Target, a bacterial DUF4279 domain-containing protein: MAELARAVASLRVVGDDLQPDDVSALLGCAPTNAWAKGDTLTSHGASRTARFGMWSLQAEEAEPGDLDAQVAAILSRLTQDETVWAEVGYRYDLDLFCGWFMKYGNEGTTIGPDTMSALGRRGIPLDIDLYGGDSERVPD

Starting binder, a nanobody (VHH): EVQLVESGGGLVQAGGSLGLSCSASGLSVGTNIMGWYRQAPGKQREFVARIFISGVTTYADTVKGRFTISRDNAKNTVYLQMNSLKPEDTAVYYCSSLTRSGTEYWGQGTLVTVSS

The predicted pose of the binder on its target:
């Protein structure tokens, strides 16, 4: 089984009443990207009003995929206080978003037990988006 | 019924200090997010300080280093210690609570006046 060709991973915290500075203080780290509900978001010359608050911390992209390294990089920057993680998960929606990009249809990766334990103890679900390369290469 | 009652407001000279209290009944300050807001005449209400259930605190930039929020779970009371007061701190100060269900409760406010 070939290794997963490419992976992205981001911790995401979402909530209607989320204030980015509150989450930064709770977790002990500045985000990669954040906004509050109602903020104006601009992308490619268009703007929209944020419909919910977001705080996210992105790991470096991995080629080949390496979720263990990506999770370790994210969590090493954040509080180890599980009481804080419980409060965050109670107040906000948490996940570890993974974008997994396959080159071909039979690729895999291993998630180590320490990674699974670290996410589980913090109440962080793993949310996986699988992008098959189809039977052909993706144009981009 | 949930009630939040602020006390400790008054007149103080610039550079002085003042401590506010918020006594809660009908909810526990240790299991709800507690906060202080203020409203100056003719202005919108603005965030001052928040204490999370975990004990983590956050502050508005305008008060960082001068104000301290704390709580005493045994007395079911939240405090705001205000030091190095400035005339622009003059406002009605409100205690707030955000419950697990997302319900917000507010006190009636206590007036703080800082004279030059």
């Amino acid at each position: 089984m070939a290794e997963l060709a490419r992976a992205v991973a981001s911790l995401r915290v979402v909530g209607d009443d989320l204030q980015p500075d509150d989450v930064s203080a709770l977790l002990g780290c500045a985000p990669t990207n954040a906004w509050a509900k109602g903020d104006t978001l601009t992308s490619h010359g268009a703007s929209r009003t944020a419909r919910f608050g977001m705080w996210s911390l992105q790991a470096e992209e991995a080629e080949p995929g390496d979720l263990d390294a990506q999770v370790a990089a994210i969590l090493s920057r954040l509080t180890q206080d599980e009481t804080v993680w419980a409060e965050v998960g109670y107040r906000y929606d948490l996940d570890l978003f993974c974008g997994w990009f396959m080159k071909y249809g039979n690729e895999g990766t291993t998630i180590g037990p320490d990674t699974m334990s670290a996410l589980g103890r913090r109440g962080i679900p793993l949310d996986i988006d699988l992008y098959g390369g189809d039977s052909e290469r993706v144009p981009d | 019924e949930v009630q939040l009652v602020e006390s400790g407001g008054g007149l103080v000279q610039a550079g002085g200090s003042l401590g506010l209290s918020c006594s809660a009944s009908g909810l526990s300050v240790g299991t709800n997010i507690m906060g202080w807001y203020r409203q100056a005449p003719g202005k919108q209400r603005e965030f001052v300080a928040r204490i999370f259930i975990s004990g983590v605190t956050t502050y508005a930039d305008t008060v960082k280093g001068r104000f301290t929020i704390s709580r005493d779970n045994a007395k079911n009371t939240v405090y705001l210690q205000m030091n190095s007061l400035k005339p622009e701190d003059t406002a009605v100060y409100y205690c707030s609570s955000l419950t697990r269900s997302g319900t917000e409760y507010w006190g009636q406010g206590t007036l703080v006046t800082v004279s030059s």

The site is a helical patch of the target that includes D22, A25, L26, E87, Y90 and R91, with D17 and Y92 in neighboring loops. Numbering is sequential along each chain, not by an antibody scheme. All structures and outcomes here are computational predictions, not experimental measurements. Each design alters the parent, the best binder so far, and every change is to the binder.

## Design 1

Q: In CDR2, F52 rests against the target's D22, L26 and E87, and the backbone of I53 hydrogen-bonds to E87. What do F52N and I53H do?

A: They are strongly disfavored by the calculation, and no reliable pose emerges. Asparagine probably covers L26 poorly, though the histidine may share the blame.

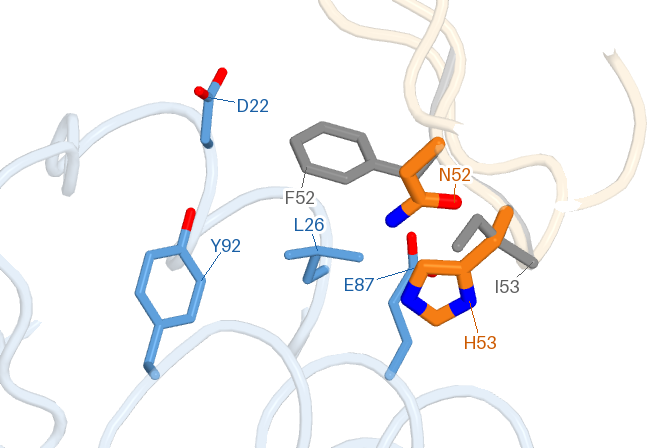
F52N and I53H on the parent's pose near target D22, L26 and E87, with old side chains gray, new ones orange and target residues blue. These views use one predicted model apiece and draw its polar contacts as dashes; the discussion ignores those that don't recur across predictions.

## Design 2

Q: In CDR3, L98 grazes the target's R91, while R100 lies against Y90 and makes a backbone hydrogen bond to it. How do L98Y and R100L fare?

A: The design ranks lower, with its placement uncertain. Two hydrophobic replacements may suit this polar edge badly.

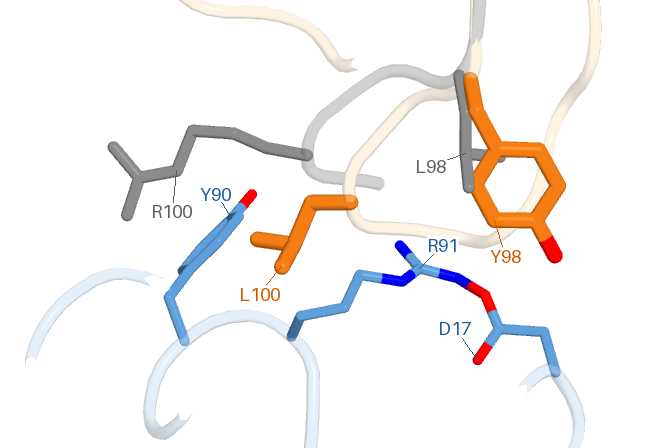
L98Y and R100L on the parent's pose, near target D17, Y90 and R91.

## Design 3

Q: R50 forms a salt bridge with the target's D22, I53 bonds to E87, and L98 brushes R91. What about R50K, I53T and L98R?

A: This is a predicted loss. Without a dependable pose, it cannot be traced to any one change.

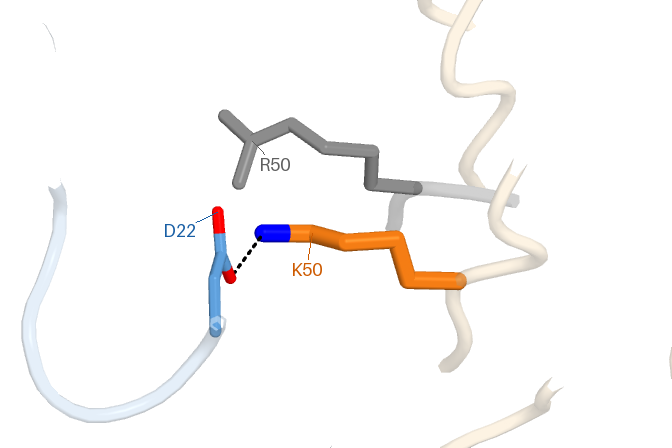
R50K beside target D22.

## Design 4

Q: S101 skims the target's Y90, and G102 has no lasting contact. Does swapping them, S101G and G102S, matter?

A: The ranking hardly moves, and the parent stays. Neither new residue holds a steady contact, and although R100 gains a salt bridge to the target's D93, it brings no net benefit.

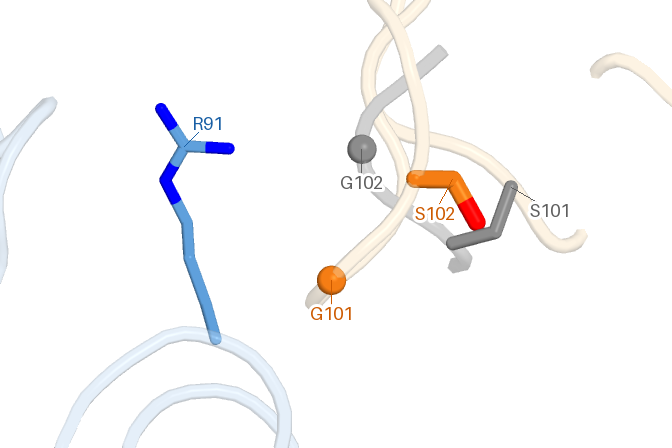
S101G and G102S near target R91.

## Design 5

Q: F52 covers the target's D22, L26 and E87, T58 hydrogen-bonds to D22, and G102 is free. What follows from F52N, T58I and G102P?

A: Predicted affinity is far lower, and the pose is unresolved. F52N appears in a second large loss, hinting that the ring matters, but isoleucine also removes a hydroxyl and proline restricts the loop.

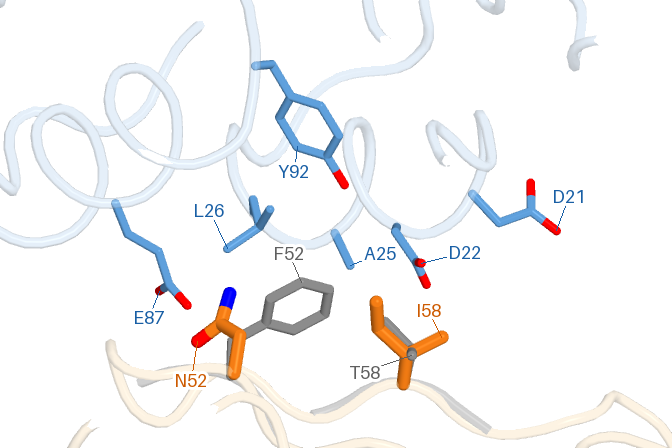
F52N and T58I on the parent's pose, near target D22, A25, L26 and E87.

## Design 6

Q: L98 and S101 lightly touch the target's R91 and Y90, respectively, and R100 leans on Y90. How do L98G, R100K and S101G compare?

A: They are favored by the calculation, and all three pass into the new parent. The pose shifts, and the backbone of T99 gains a hydrogen bond to the target's R91. G98 has no steady contact in this model, K100 grazes Y90 and R91, and G101 brushes D17. Smaller, more flexible residues may let CDR3 bring its backbone closer.

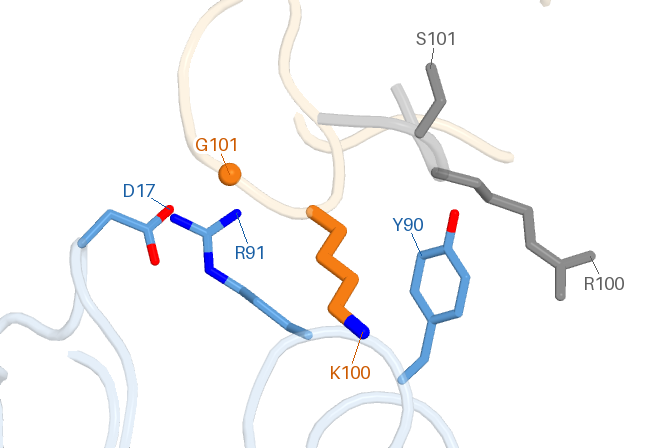
R100K and S101G near target D17, Y90 and R91, with the old binder laid onto the new pose.

## Design 7

Q: S28 in CDR1 has no regular partner, and G101 just reaches the target's D17. What do S28T and G101S do?

A: They are expected to hurt. T28 still has no partner and S101 still grazes D17, so the contacts do not explain the loss.

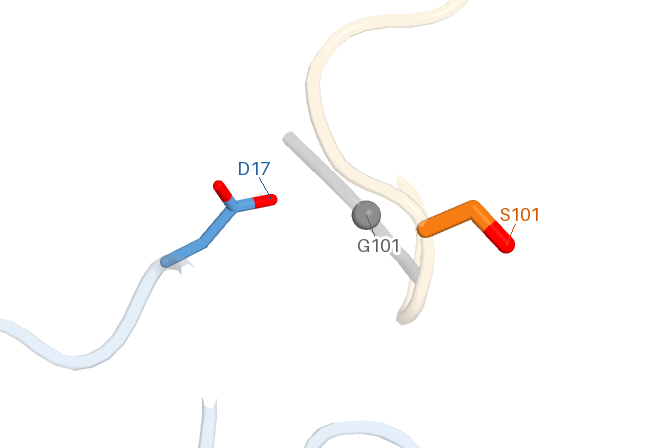
G101S beside target D17.

## Design 8

Q: V56 sits against the target's A25 and L26, and K100 lightly meets Y90 and R91. How do V56I and K100N rank?

A: Far lower, with no trustworthy pose. Isoleucine may crowd the helix, or asparagine may lack the length and charge useful at 100.

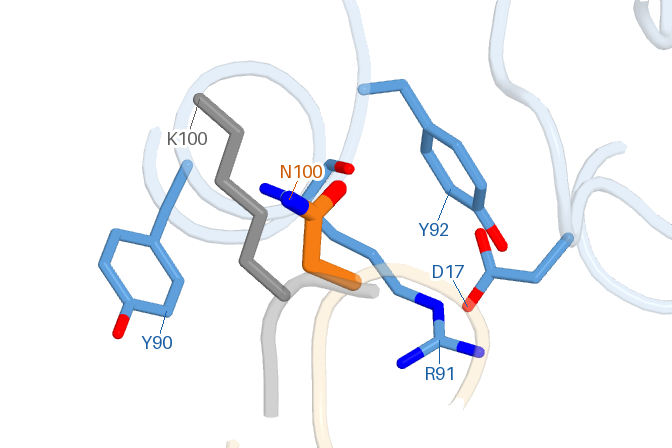
K100N on the parent's pose, near target D17, Y90 and R91.

## Design 9

Q: I33 in CDR1 presses on the target's R91, F52 on D22, L26 and E87, and G101 skims D17. What about I33T, F52E and G101Q?

A: The predicted loss is large, and the binder cannot be placed reliably. One plausible cause is that glutamate replaces a nonpolar ring with negative charge between two acidic target residues.

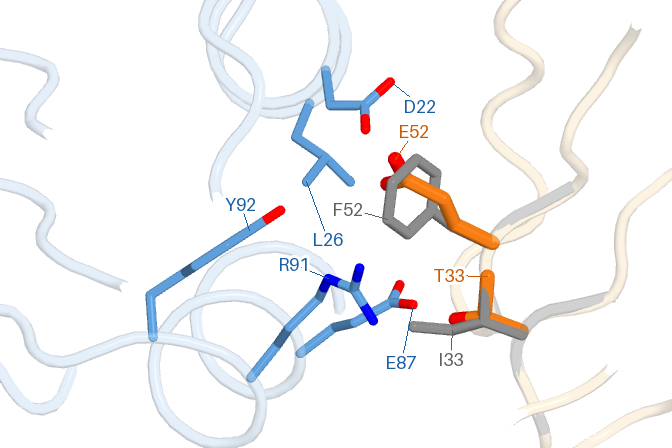
I33T and F52E on the parent's pose, near target D22, L26, E87 and R91.

## Design 10

Q: I53 bonds to and lies against the target's E87, V56 meets A25 and L26, and K100 grazes Y90 and R91. How do I53L, V56I and K100F fare?

A: The calculation strongly disfavors them and settles on no pose. As in design 8, V56I accompanies the removal of K100, so their effects cannot be separated.

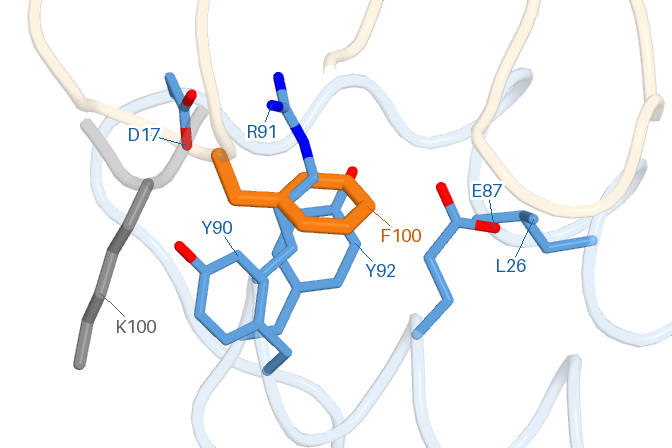
K100F on the parent's pose, near target Y90, R91 and Y92.

## Design 11

Q: R50 pairs with the target's D22 but lies near the like-charged R91. The backbones of T99 and G102 bond to R91 and D17, respectively. What do R50L, T99I and G102F do?

A: They are expected to hurt badly, and the pose is indeterminate. Leucine cannot keep the salt bridge, and bulkier CDR3 residues may disturb the backbone bonds.

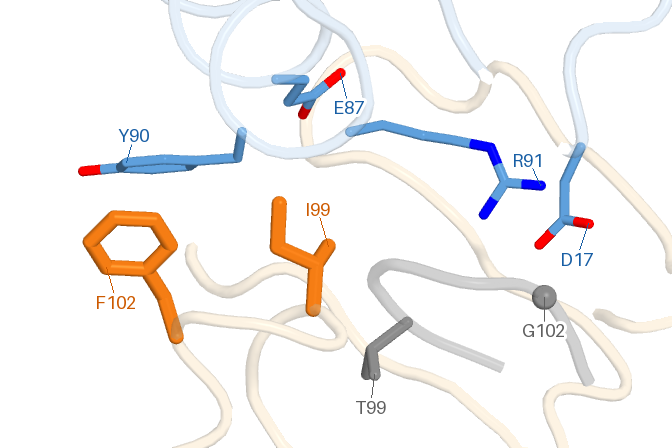
T99I and G102F near target D17, Y90 and R91.

## Design 12

Q: S54 hydrogen-bonds to the target's E87 by side chain and backbone, T58 bonds to D22, and G101 brushes D17. What follows from S54F, T58Y and G101K?

A: Predicted affinity falls sharply, with no credible pose. All three residues grow and S54 loses its hydroxyl, so crowding and lost hydrogen bonds are both plausible.

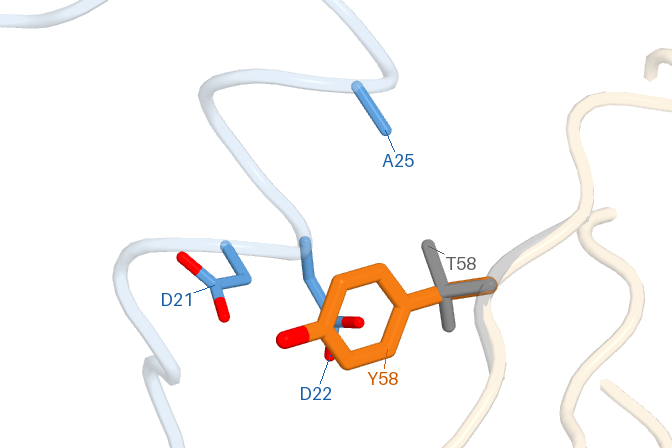
T58Y on the parent's pose, near target D21, D22 and A25.

## Design 13

Q: I33 rests on the target's R91, and T99 bonds to it through the backbone. How do I33M and T99D compare?

A: They rank far lower, leaving the placement in doubt. Aspartate might seem a partner for R91, but it may be repelled by the site's acidic residues. Methionine's part is unknown.

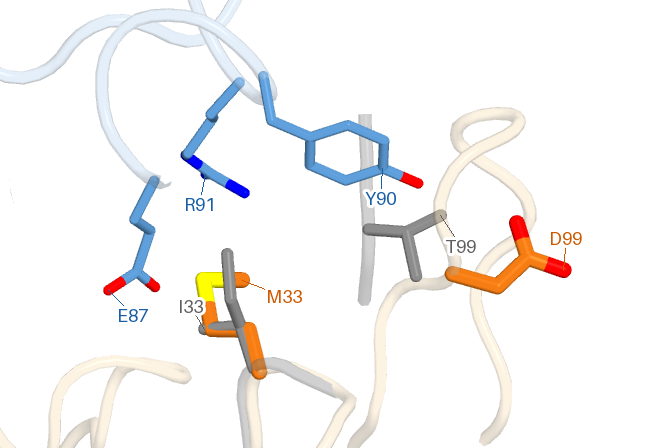
I33M and T99D on the parent's pose, near target E87, Y90 and R91.

## Design 14

Q: F52 lies over the target's D22, L26 and E87, and G101 grazes D17. What about F52R and G101Y?

A: This is a large predicted loss, without a reliable pose. Every replacement tried at 52, whether neutral, acidic or basic, accompanies a steep drop. That suggests a need for nonpolar packing, although none is tested alone.

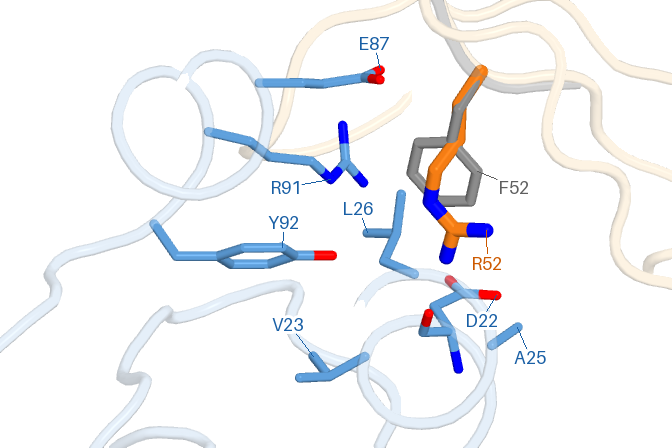
F52R on the parent's pose, near target D22, L26, E87 and R91.

## Design 15

Q: I33 touches only the target's R91, while R50 bridges to D22 close to R91's positive charge. What do I33W and R50K do?

A: Predicted affinity is higher, and both enter the parent. W33 spreads across the target's D22, L26, R91 and Y92 and hydrogen-bonds to E87. K50 keeps the salt bridge and lies against D22, without the close approach to R91. The broad indole probably fills space that isoleucine leaves open, perhaps helped by the slimmer lysine.

Neighbors adjust too. K100 bonds to the target's Y90 backbone, T58 trades its D22 bond for packing on A25, F52 leaves E87, and V56 leaves A25.

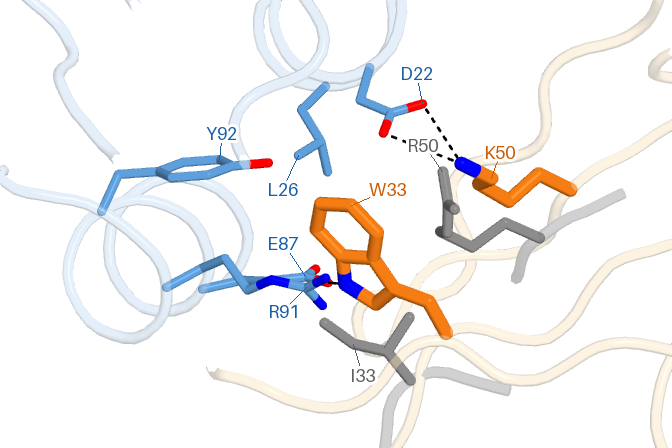
I33W and R50K with target D22, L26, E87, R91 and Y92.

## Design 16

Q: W33 spans the target's D22, L26, R91 and Y92 and bonds to E87. I53 and T99 make backbone bonds to E87 and R91, respectively. How do W33N, I53R and T99L fare?

A: The design is heavily disfavored, and no convincing pose remains. Losing the indole's broad surface is a likely cause, though either other change could contribute.

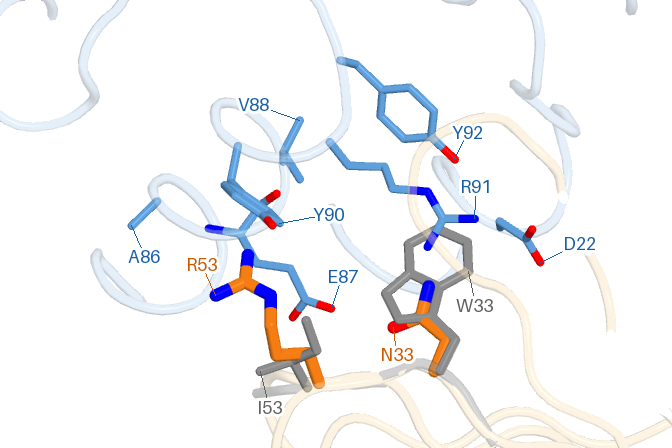
W33N and I53R on the parent's pose, near target D22, E87, R91 and Y92.

## Design 17

Q: S28 has no steady contact, and in this parent the backbone of G98 bonds to the target's R91. What follows from S28T and G98R?

A: They bring a predicted gain, and both are kept. R98 retains that bond and adds a salt bridge to the target's D22 and a hydrogen bond to the D17 backbone. These probably outweigh its closeness to R91's charge and K50's lost packing on D22. T28 has no steady contact, making arginine the likelier contributor. K50 and R98 also appear in the lower-ranking design 3, so their value seems to depend on their neighbors.

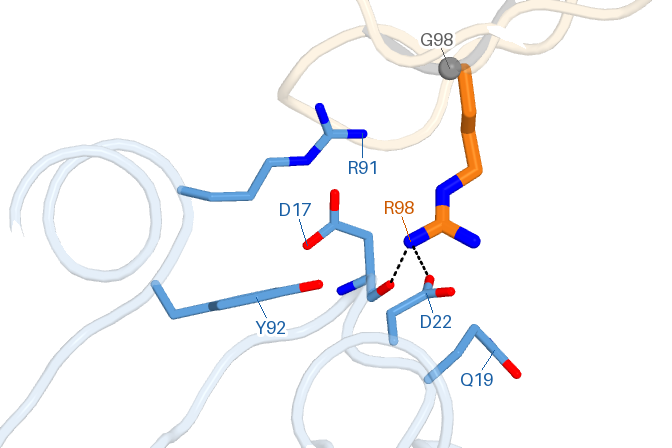
G98R with target D17, Q19, D22, R91 and Y92.

## The final design

Design 17 is the best overall, ranking far above the start with a confidently modelled interface. Its net changes are S28T, I33W, R50K, L98R, R100K and S101G.

Final binder: EVQLVESGGGLVQAGGSLGLSCSASGLTVGTNWMGWYRQAPGKQREFVAKIFISGVTTYADTVKGRFTISRDNAKNTVYLQMNSLKPEDTAVYYCSSRTKGGTEYWGQGTLVTVSS

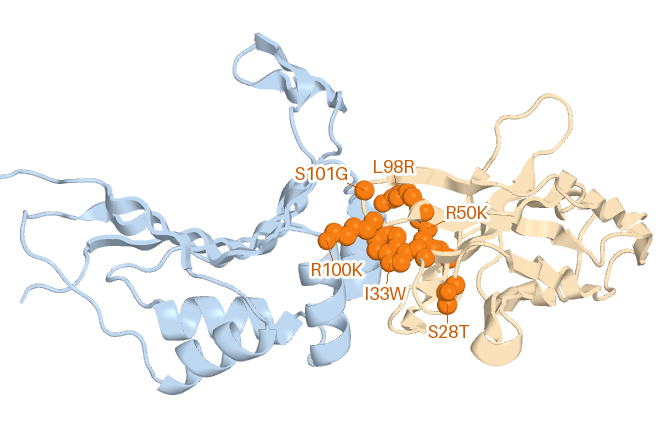
The final complex, with the target pale blue, the binder pale orange and side chains that differ from the start as orange spheres.

## What this target wants

The predictions favor an aromatic center, with binder W33 and F52 covering the target's L26 and D22, and W33 reaching R91 and Y92. They favor long, positive side chains at 50 and 98, both paired with D22. The target's E87 takes hydrogen bonds from W33, S54 and the I53 backbone, while compact V56 and T58 meet L26 and A25.

In CDR3, the favored arrangement relies largely on backbone bonds, from R98 and T99 to the target's R91 and from G101 and G102 to D17, with K100 against Y90.

The calculations argue against polar or charged residues at 52, small polar ones at 33, losing the positive charge at 50 or 100, and bulk at 54, 58, 101 or 102. Because every design combines changes, these preferences for single positions remain inferences.